The target is large ribosomal subunit protein bL21, from an unclassified Candidatus Omnitrophota organism.

Target sequence: MSKYVIVSSGGRQYTLEENTVVKVEKLDLAGAKEVKLDQILAYKDGDNVFFGQPHLTNVEVLCDVLGEEKQKKVINFKFKRRKGYKRKKGHRQVLLKLKVKSIQLKEV

Starting binder sequence: GYERRFRRALRRARTNPERRRAFQRHLELLLRDLRDGVISQREFTRLAAKAQRRMERAVRASQ

Backbone model:
């Protein structure tokens, strides 16, 4: 593996390589079919590592939006629900599937 | 850990290219730990910046 980037999205970190598919927490894209990720923490190309303080601004990550996937939340509350415990709601996480099209370092 | 190995490598380096290479190897280890979830984003940024400053001091001291 000679080239990848670490990005932050929705408070989570993802390792991205060109031509791979990654599932991220849903972003509000208003129907867009492409997205540029902008919170780039680090970039590696061969023997060279670059890092941001906190983000690199000269790295562009372009992804195709492949669709959404809904996850089930499993909530098991044996006996705990009988103690008058705080009311808790389960939430389905919606994941966005992205195909990483390109990772480019811009030297400007 | 490897932070002490980095400091030792900087002390033993005799040229600035060697010092910069030692820094890049150290960054690669930090990046691997970030990927593997061993350190947080905040820890990674802090440790990487600290290592960079240490390398820069070593480069200046050799001049």

Every structure and binding outcome here comes from computation, not measurement.

What effect do S40A, Q41R and A49L have on the starting binder, our initial template? Predicted affinity falls sharply. Loop residue S40 has no steady target contact, while on helix 3, Q41 rests against target L41 and A49 grazes target F51 and Q53. The larger arginine and leucine may fit poorly, but the mutant has no reliable bound model to show it.

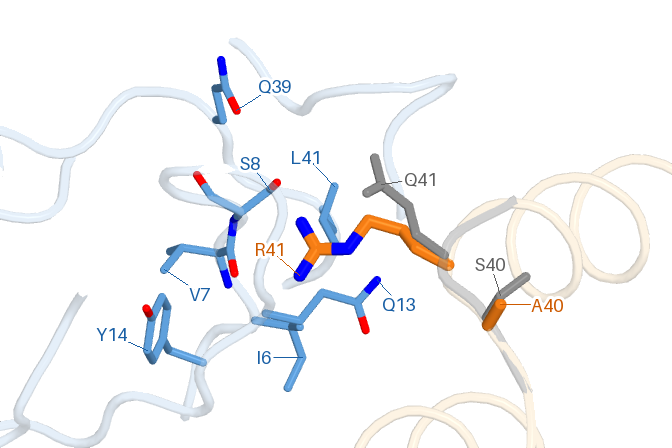
Q41R and S40A on the template's pose near target S8, Q13 and L41, with old side chains gray, new ones orange and target residues blue. The close-ups each come from a single predicted structure, whose polar contacts are dashed; the description keeps to bonds found in a majority of the models.

Are L31Y, R35Y and Q41Y a help, a hindrance or neither? A major hindrance to predicted binding. On helix 2, L31 lies against target Y4, K44 and V49, and R35 hydrogen-bonds to target Y4. Rigid tyrosine rings may crowd these strands.

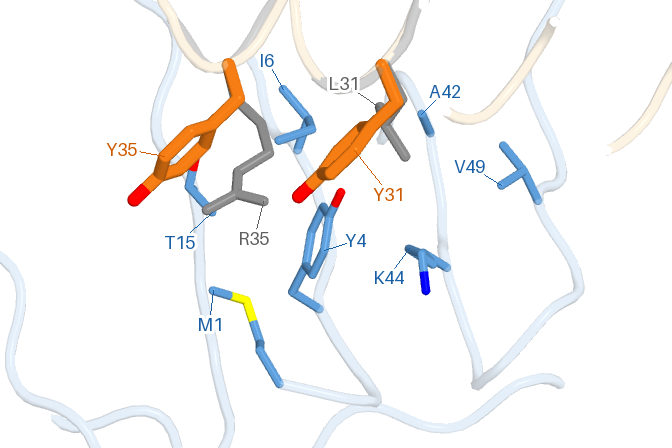
L31Y and R35Y on the template's pose, near target Y4, I6 and V49.

Is the L34A, R35I, A48I mutant worse than the template? Yes, its predicted binding is far worse. Alanine trims the helix 2 leucine that meets target I6, and isoleucine cannot make R35's hydrogen bond. A48I adds bulk where helix 3 meets target F51.

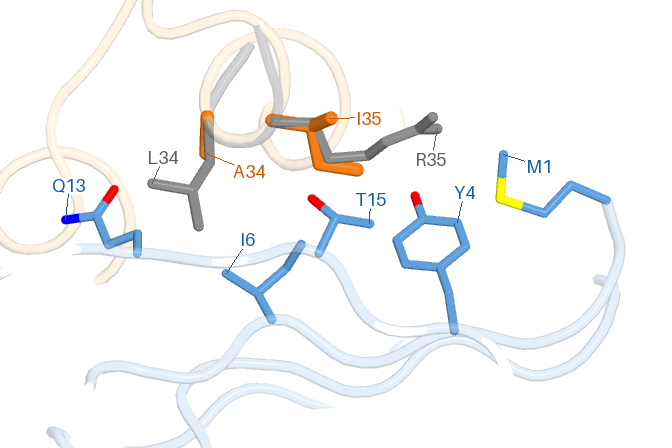
R35I and L34A on the template's pose, near target Y4 and I6.

How do Q24N, T45R and A48G affect affinity? It drops steeply in the prediction. Q24, on helix 2, hydrogen-bonds to the backbone of target V49, which the shorter asparagine may not reach. On helix 3, a long, charged arginine replaces the threonine against target Q53, and glycine removes the methyl group against target F51.

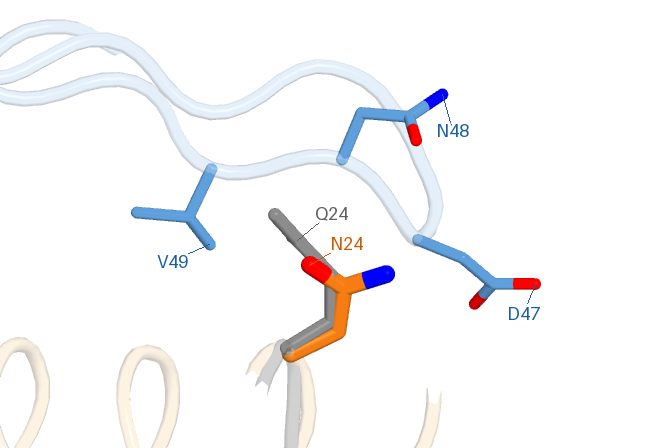
Q24N on the template's pose, near target D47, N48 and V49.

What is the verdict on L31I, Q41E and A49R? A help: predicted binding improves, and this mutant becomes the template. E41 keeps the contact with target L41 and adds hydrogen bonds to target S8 and Q13, whose hydroxyl and amide are natural donors for a carboxylate. R49 reaches along target F51 and Q53, hydrogen-bonding to the latter. I31 stays on target Y4 but trades K44 and V49 for I6 and A42.

Elsewhere, binder E28 picks up target V49 and binder L34 picks up target L41, while T45 eases away from target Q53. The new hydrogen bonds plausibly contribute, though the replacements cannot be credited separately.

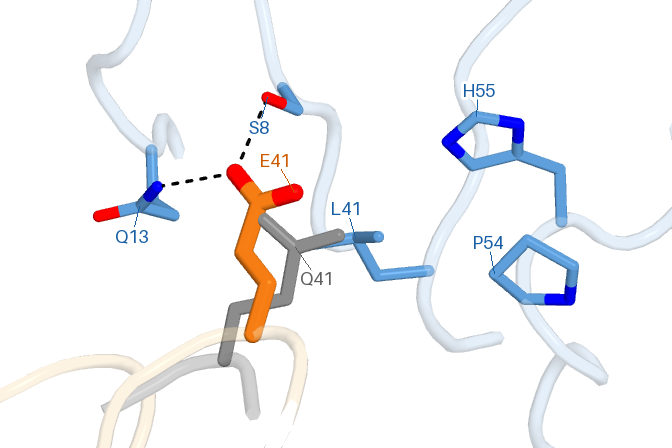
Q41E near target S8, Q13 and L41.

Does the E28Q, E41I, A48I mutant bind worse than this template? Yes, far worse by prediction. Glutamine removes the charge behind E28's salt bridge to target K44, and isoleucine cannot accept E41's hydrogen bonds. Position 48 again gains bulk beside target F51.

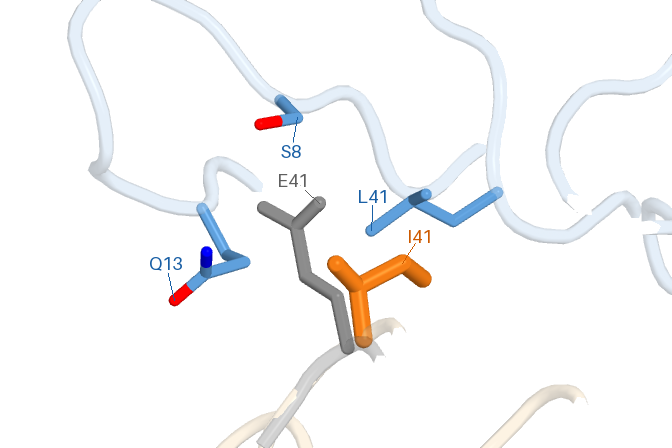
E41I on the template's pose, near target S8, Q13 and L41.

What do L27G, E41L and A48D do to affinity? The computed decrease is large. Glycine strips away a leucine that covers target V49 and F51, and may loosen helix 2. Leucine offers target S8 and Q13 no polar partner, while aspartate brings a charge up to the target's F51 ring.

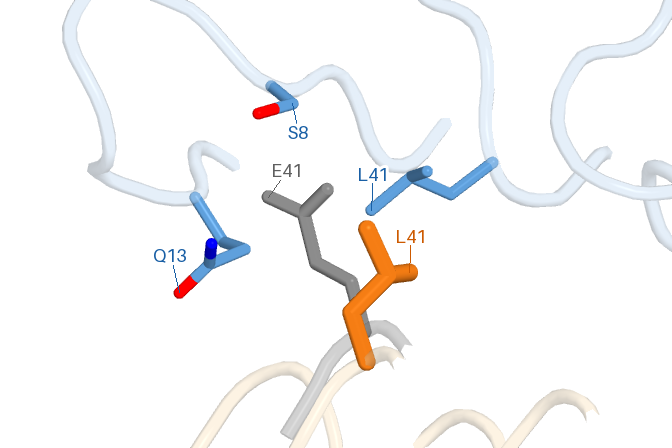
E41L on the template's pose, near target S8, Q13 and L41.

Do R12K, T45N and A48G help, hinder or neither? They help predicted binding greatly, and this mutant takes over as the template. T45 only brushes the target from F51 to P54, whereas N45 hydrogen-bonds to the backbone of target G52 and P54. An amide suits a loop with exposed backbone groups. G48 makes lighter contact with target F51 than alanine does, and position 12, on helix 1, has no steady contact either way.

Helix 2 changes partners too: R20 meets target D47, F23 meets target V49, and Q24 meets target K44. Q24 and L27 give up their contacts with target V49, and E28 loses its salt bridge. N45 is a tempting explanation, but nothing isolates it. A48G also appears in an earlier losing mutant, so its company evidently matters.

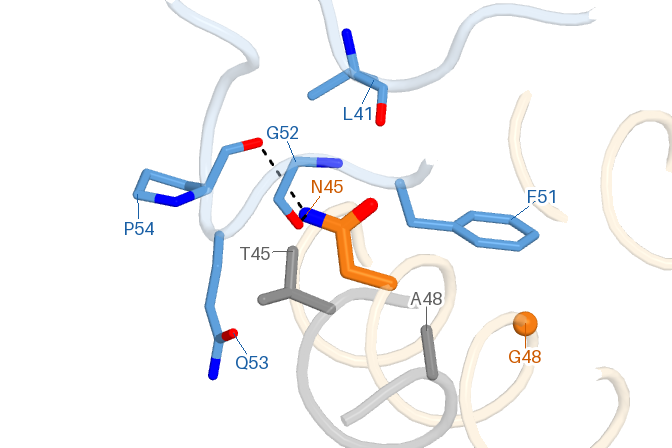
T45N and A48G near target F51, G52, Q53 and P54.

Is the F23M, L27W, R35W mutant worse than the new template? Yes, its modelled binding is much weaker. F23 covers target V49 and F51, L27 adjoins target F51, and R35 now leans on target Q13. Methionine gives up a flat aromatic face, and the tryptophans may be too large.

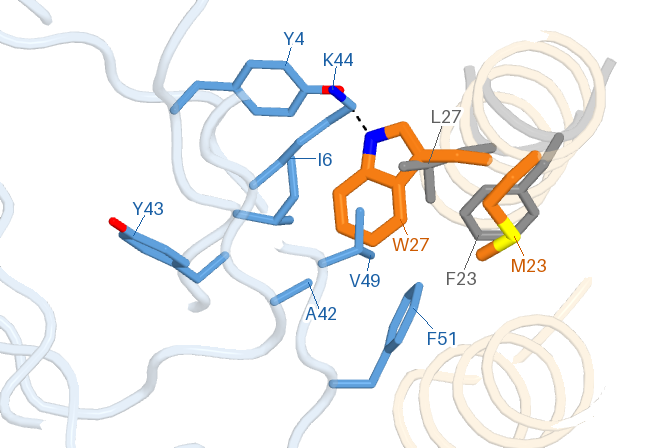
L27W and F23M near target A42, V49 and F51.

How does affinity respond to V38L, E41Q and N45H? It is predicted to fall a long way. V38 sits in a loop without steady target contact. Glutamine keeps E41's shape but loses its charge, perhaps weakening the bonds to target S8 and Q13. Histidine's ring may not reproduce N45's geometry against the target backbone.

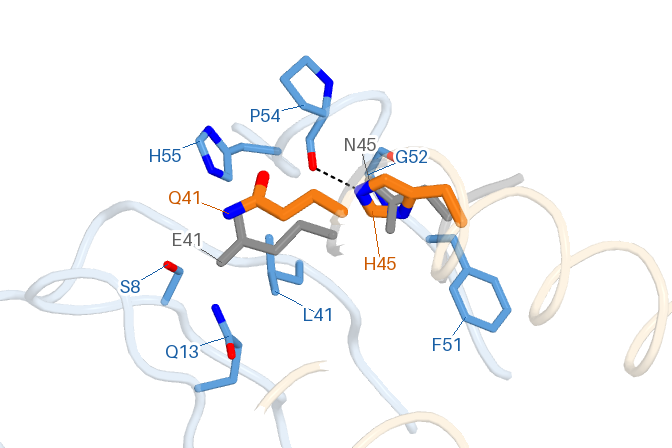
N45H and E41Q near target S8, Q13, G52 and P54.

Are L34Y, E41L and N45Y a help or a hindrance? A severe hindrance, the prediction says. L34, now against target Q13, becomes bulkier. Leucine removes E41's hydrogen-bonding group, and tyrosine's hydroxyl probably sits too far out to stand in for N45's amide.

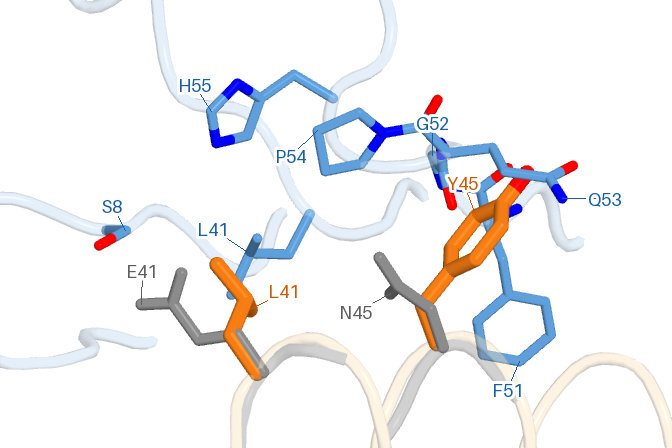
E41L and N45Y on the template's pose, near target S8, L41, G52 and P54.

Is the R35N, F44V, N45A mutant a poorer binder than the template? Yes, far poorer as computed. Each side chain shrinks. Asparagine may fall short of target Q13, valine probably cannot span target A42 and F51 as helix 3's F44 does, and alanine has no amide for the target loop.

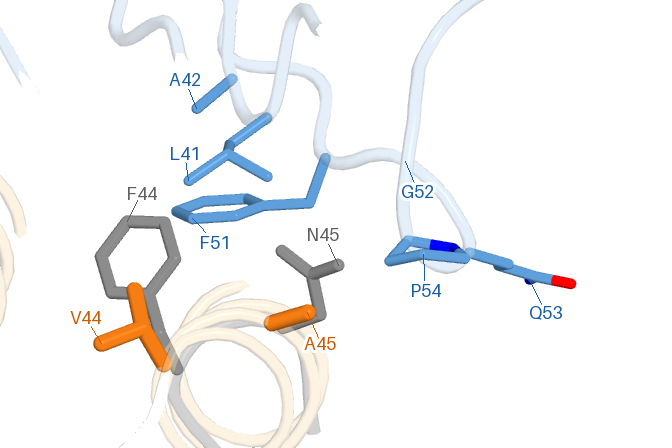
N45A and F44V near target A42, F51, G52 and P54.

What is the effect of I31M, N45H and R49E? Expected affinity decreases greatly. A flexible methionine replaces the compact isoleucine against target Y4 and I6, and N45's amide goes again. R49 lies along target F51 and Q53 and now hydrogen-bonds to the backbone of target G52. Glutamate is shorter and cannot donate that bond.

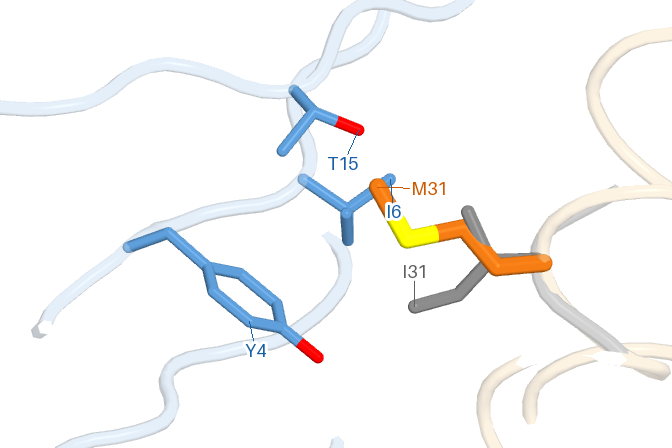
I31M on the template's pose, near target Y4, I6 and T15.

Where does the verdict fall on L27I, L34M and N45Y? They greatly hinder predicted binding. The first two keep hydrophobic side chains against target F51 and Q13, though with different shapes. Tyrosine at the target loop is the most drastic change and a reasonable suspect, but the others may share the blame.

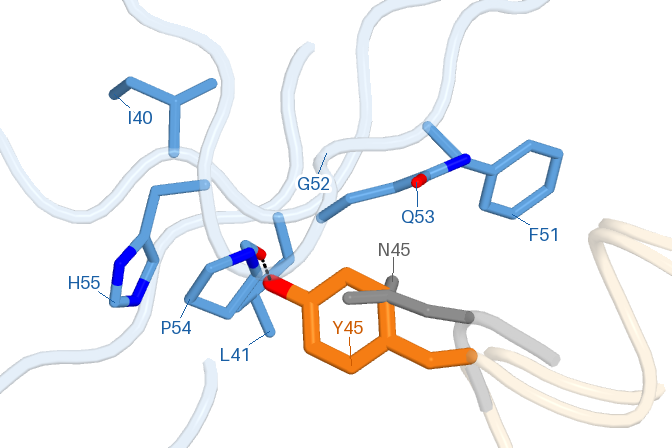
N45Y near target F51, G52, Q53 and P54.

Does the I31M, L34H, R49Q mutant fare worse than the template? Yes, predicted binding is far weaker even with E41 and N45 intact. Methionine reshapes the contact with target Y4 and I6, histidine puts a polar ring by target Q13, and glutamine may lack arginine's reach to target G52.

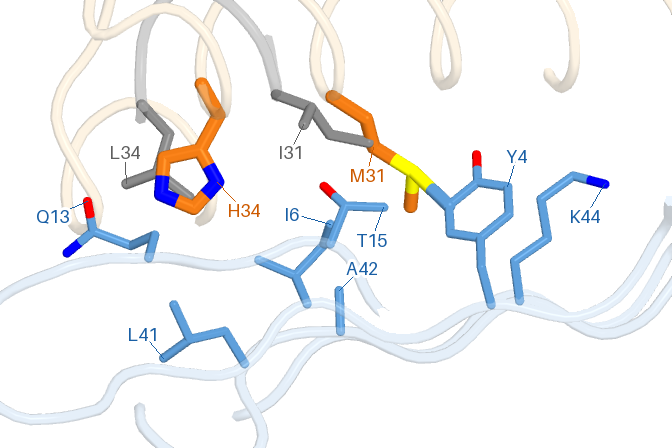
I31M and L34H near target Y4, I6 and Q13.

What happens to affinity with L34D, R35Q and Q52N? It declines steeply in the model. Both helix 2 side chains against target Q13 shorten, and position 34 gains a charge. On helix 3, binder Q52 touches target F51 and hydrogen-bonds to the backbone of target V49, which asparagine may be too short to do.

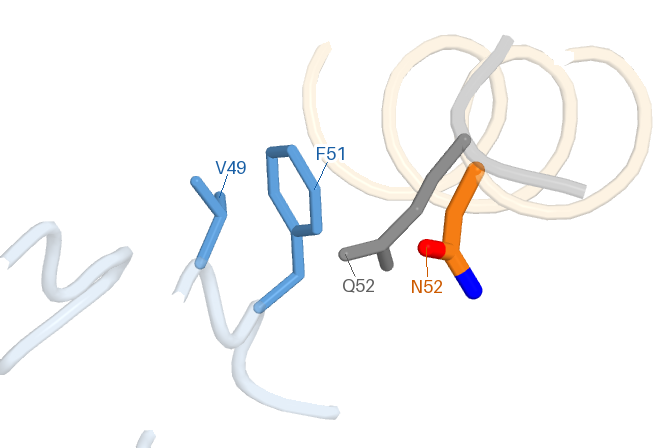
Q52N on the template's pose, near target V49 and F51.

The best design overall carries L31I, Q41E and A49R together with R12K, T45N and A48G. It has a confidently modelled interface and is predicted to bind far better than the starting binder.

Final sequence: GYERRFRRALRKARTNPERRRAFQRHLELLIRDLRDGVISEREFNRLGRKAQRRMERAVRASQ

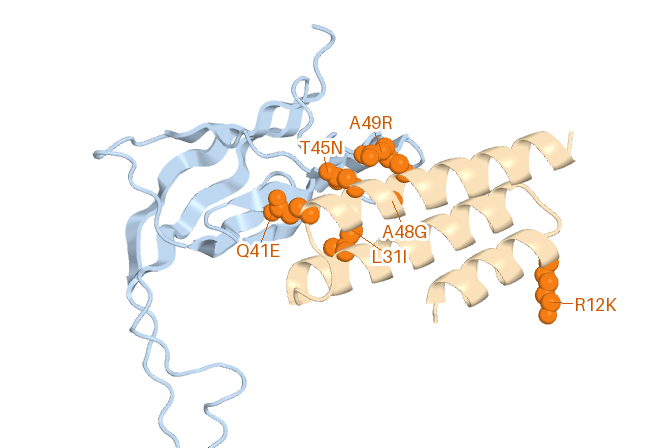
The final complex, with the target pale blue, the binder pale orange and the side chains that differ from the start as orange spheres.

For this target, the predictions favor a hydrophobic center with polar groups around it. Binder F23, L27 and F44 gather around target F51, while a compact, branched I31 covers target Y4 and I6. L34 and R35 lie against target Q13, and R20 and Q24 meet target D47 and K44. Helix 3 supplies most of the hydrogen bonding: a carboxylate at 41 for target S8 and Q13, a short amide at 45 and a long donor at 49 for the backbone of the target's G52 loop, and a glutamine at 52 for the backbone of target V49.

The predictions disfavor mutants with hydrophobic residues at 41, rings at 45, bulk or charge at 48, large aromatic replacements on helix 2, or a trimmed hydrophobic center. Every mutant changes several positions at once, and none of the losing ones yields a trustworthy bound structure, so these preferences are inferences from combinations.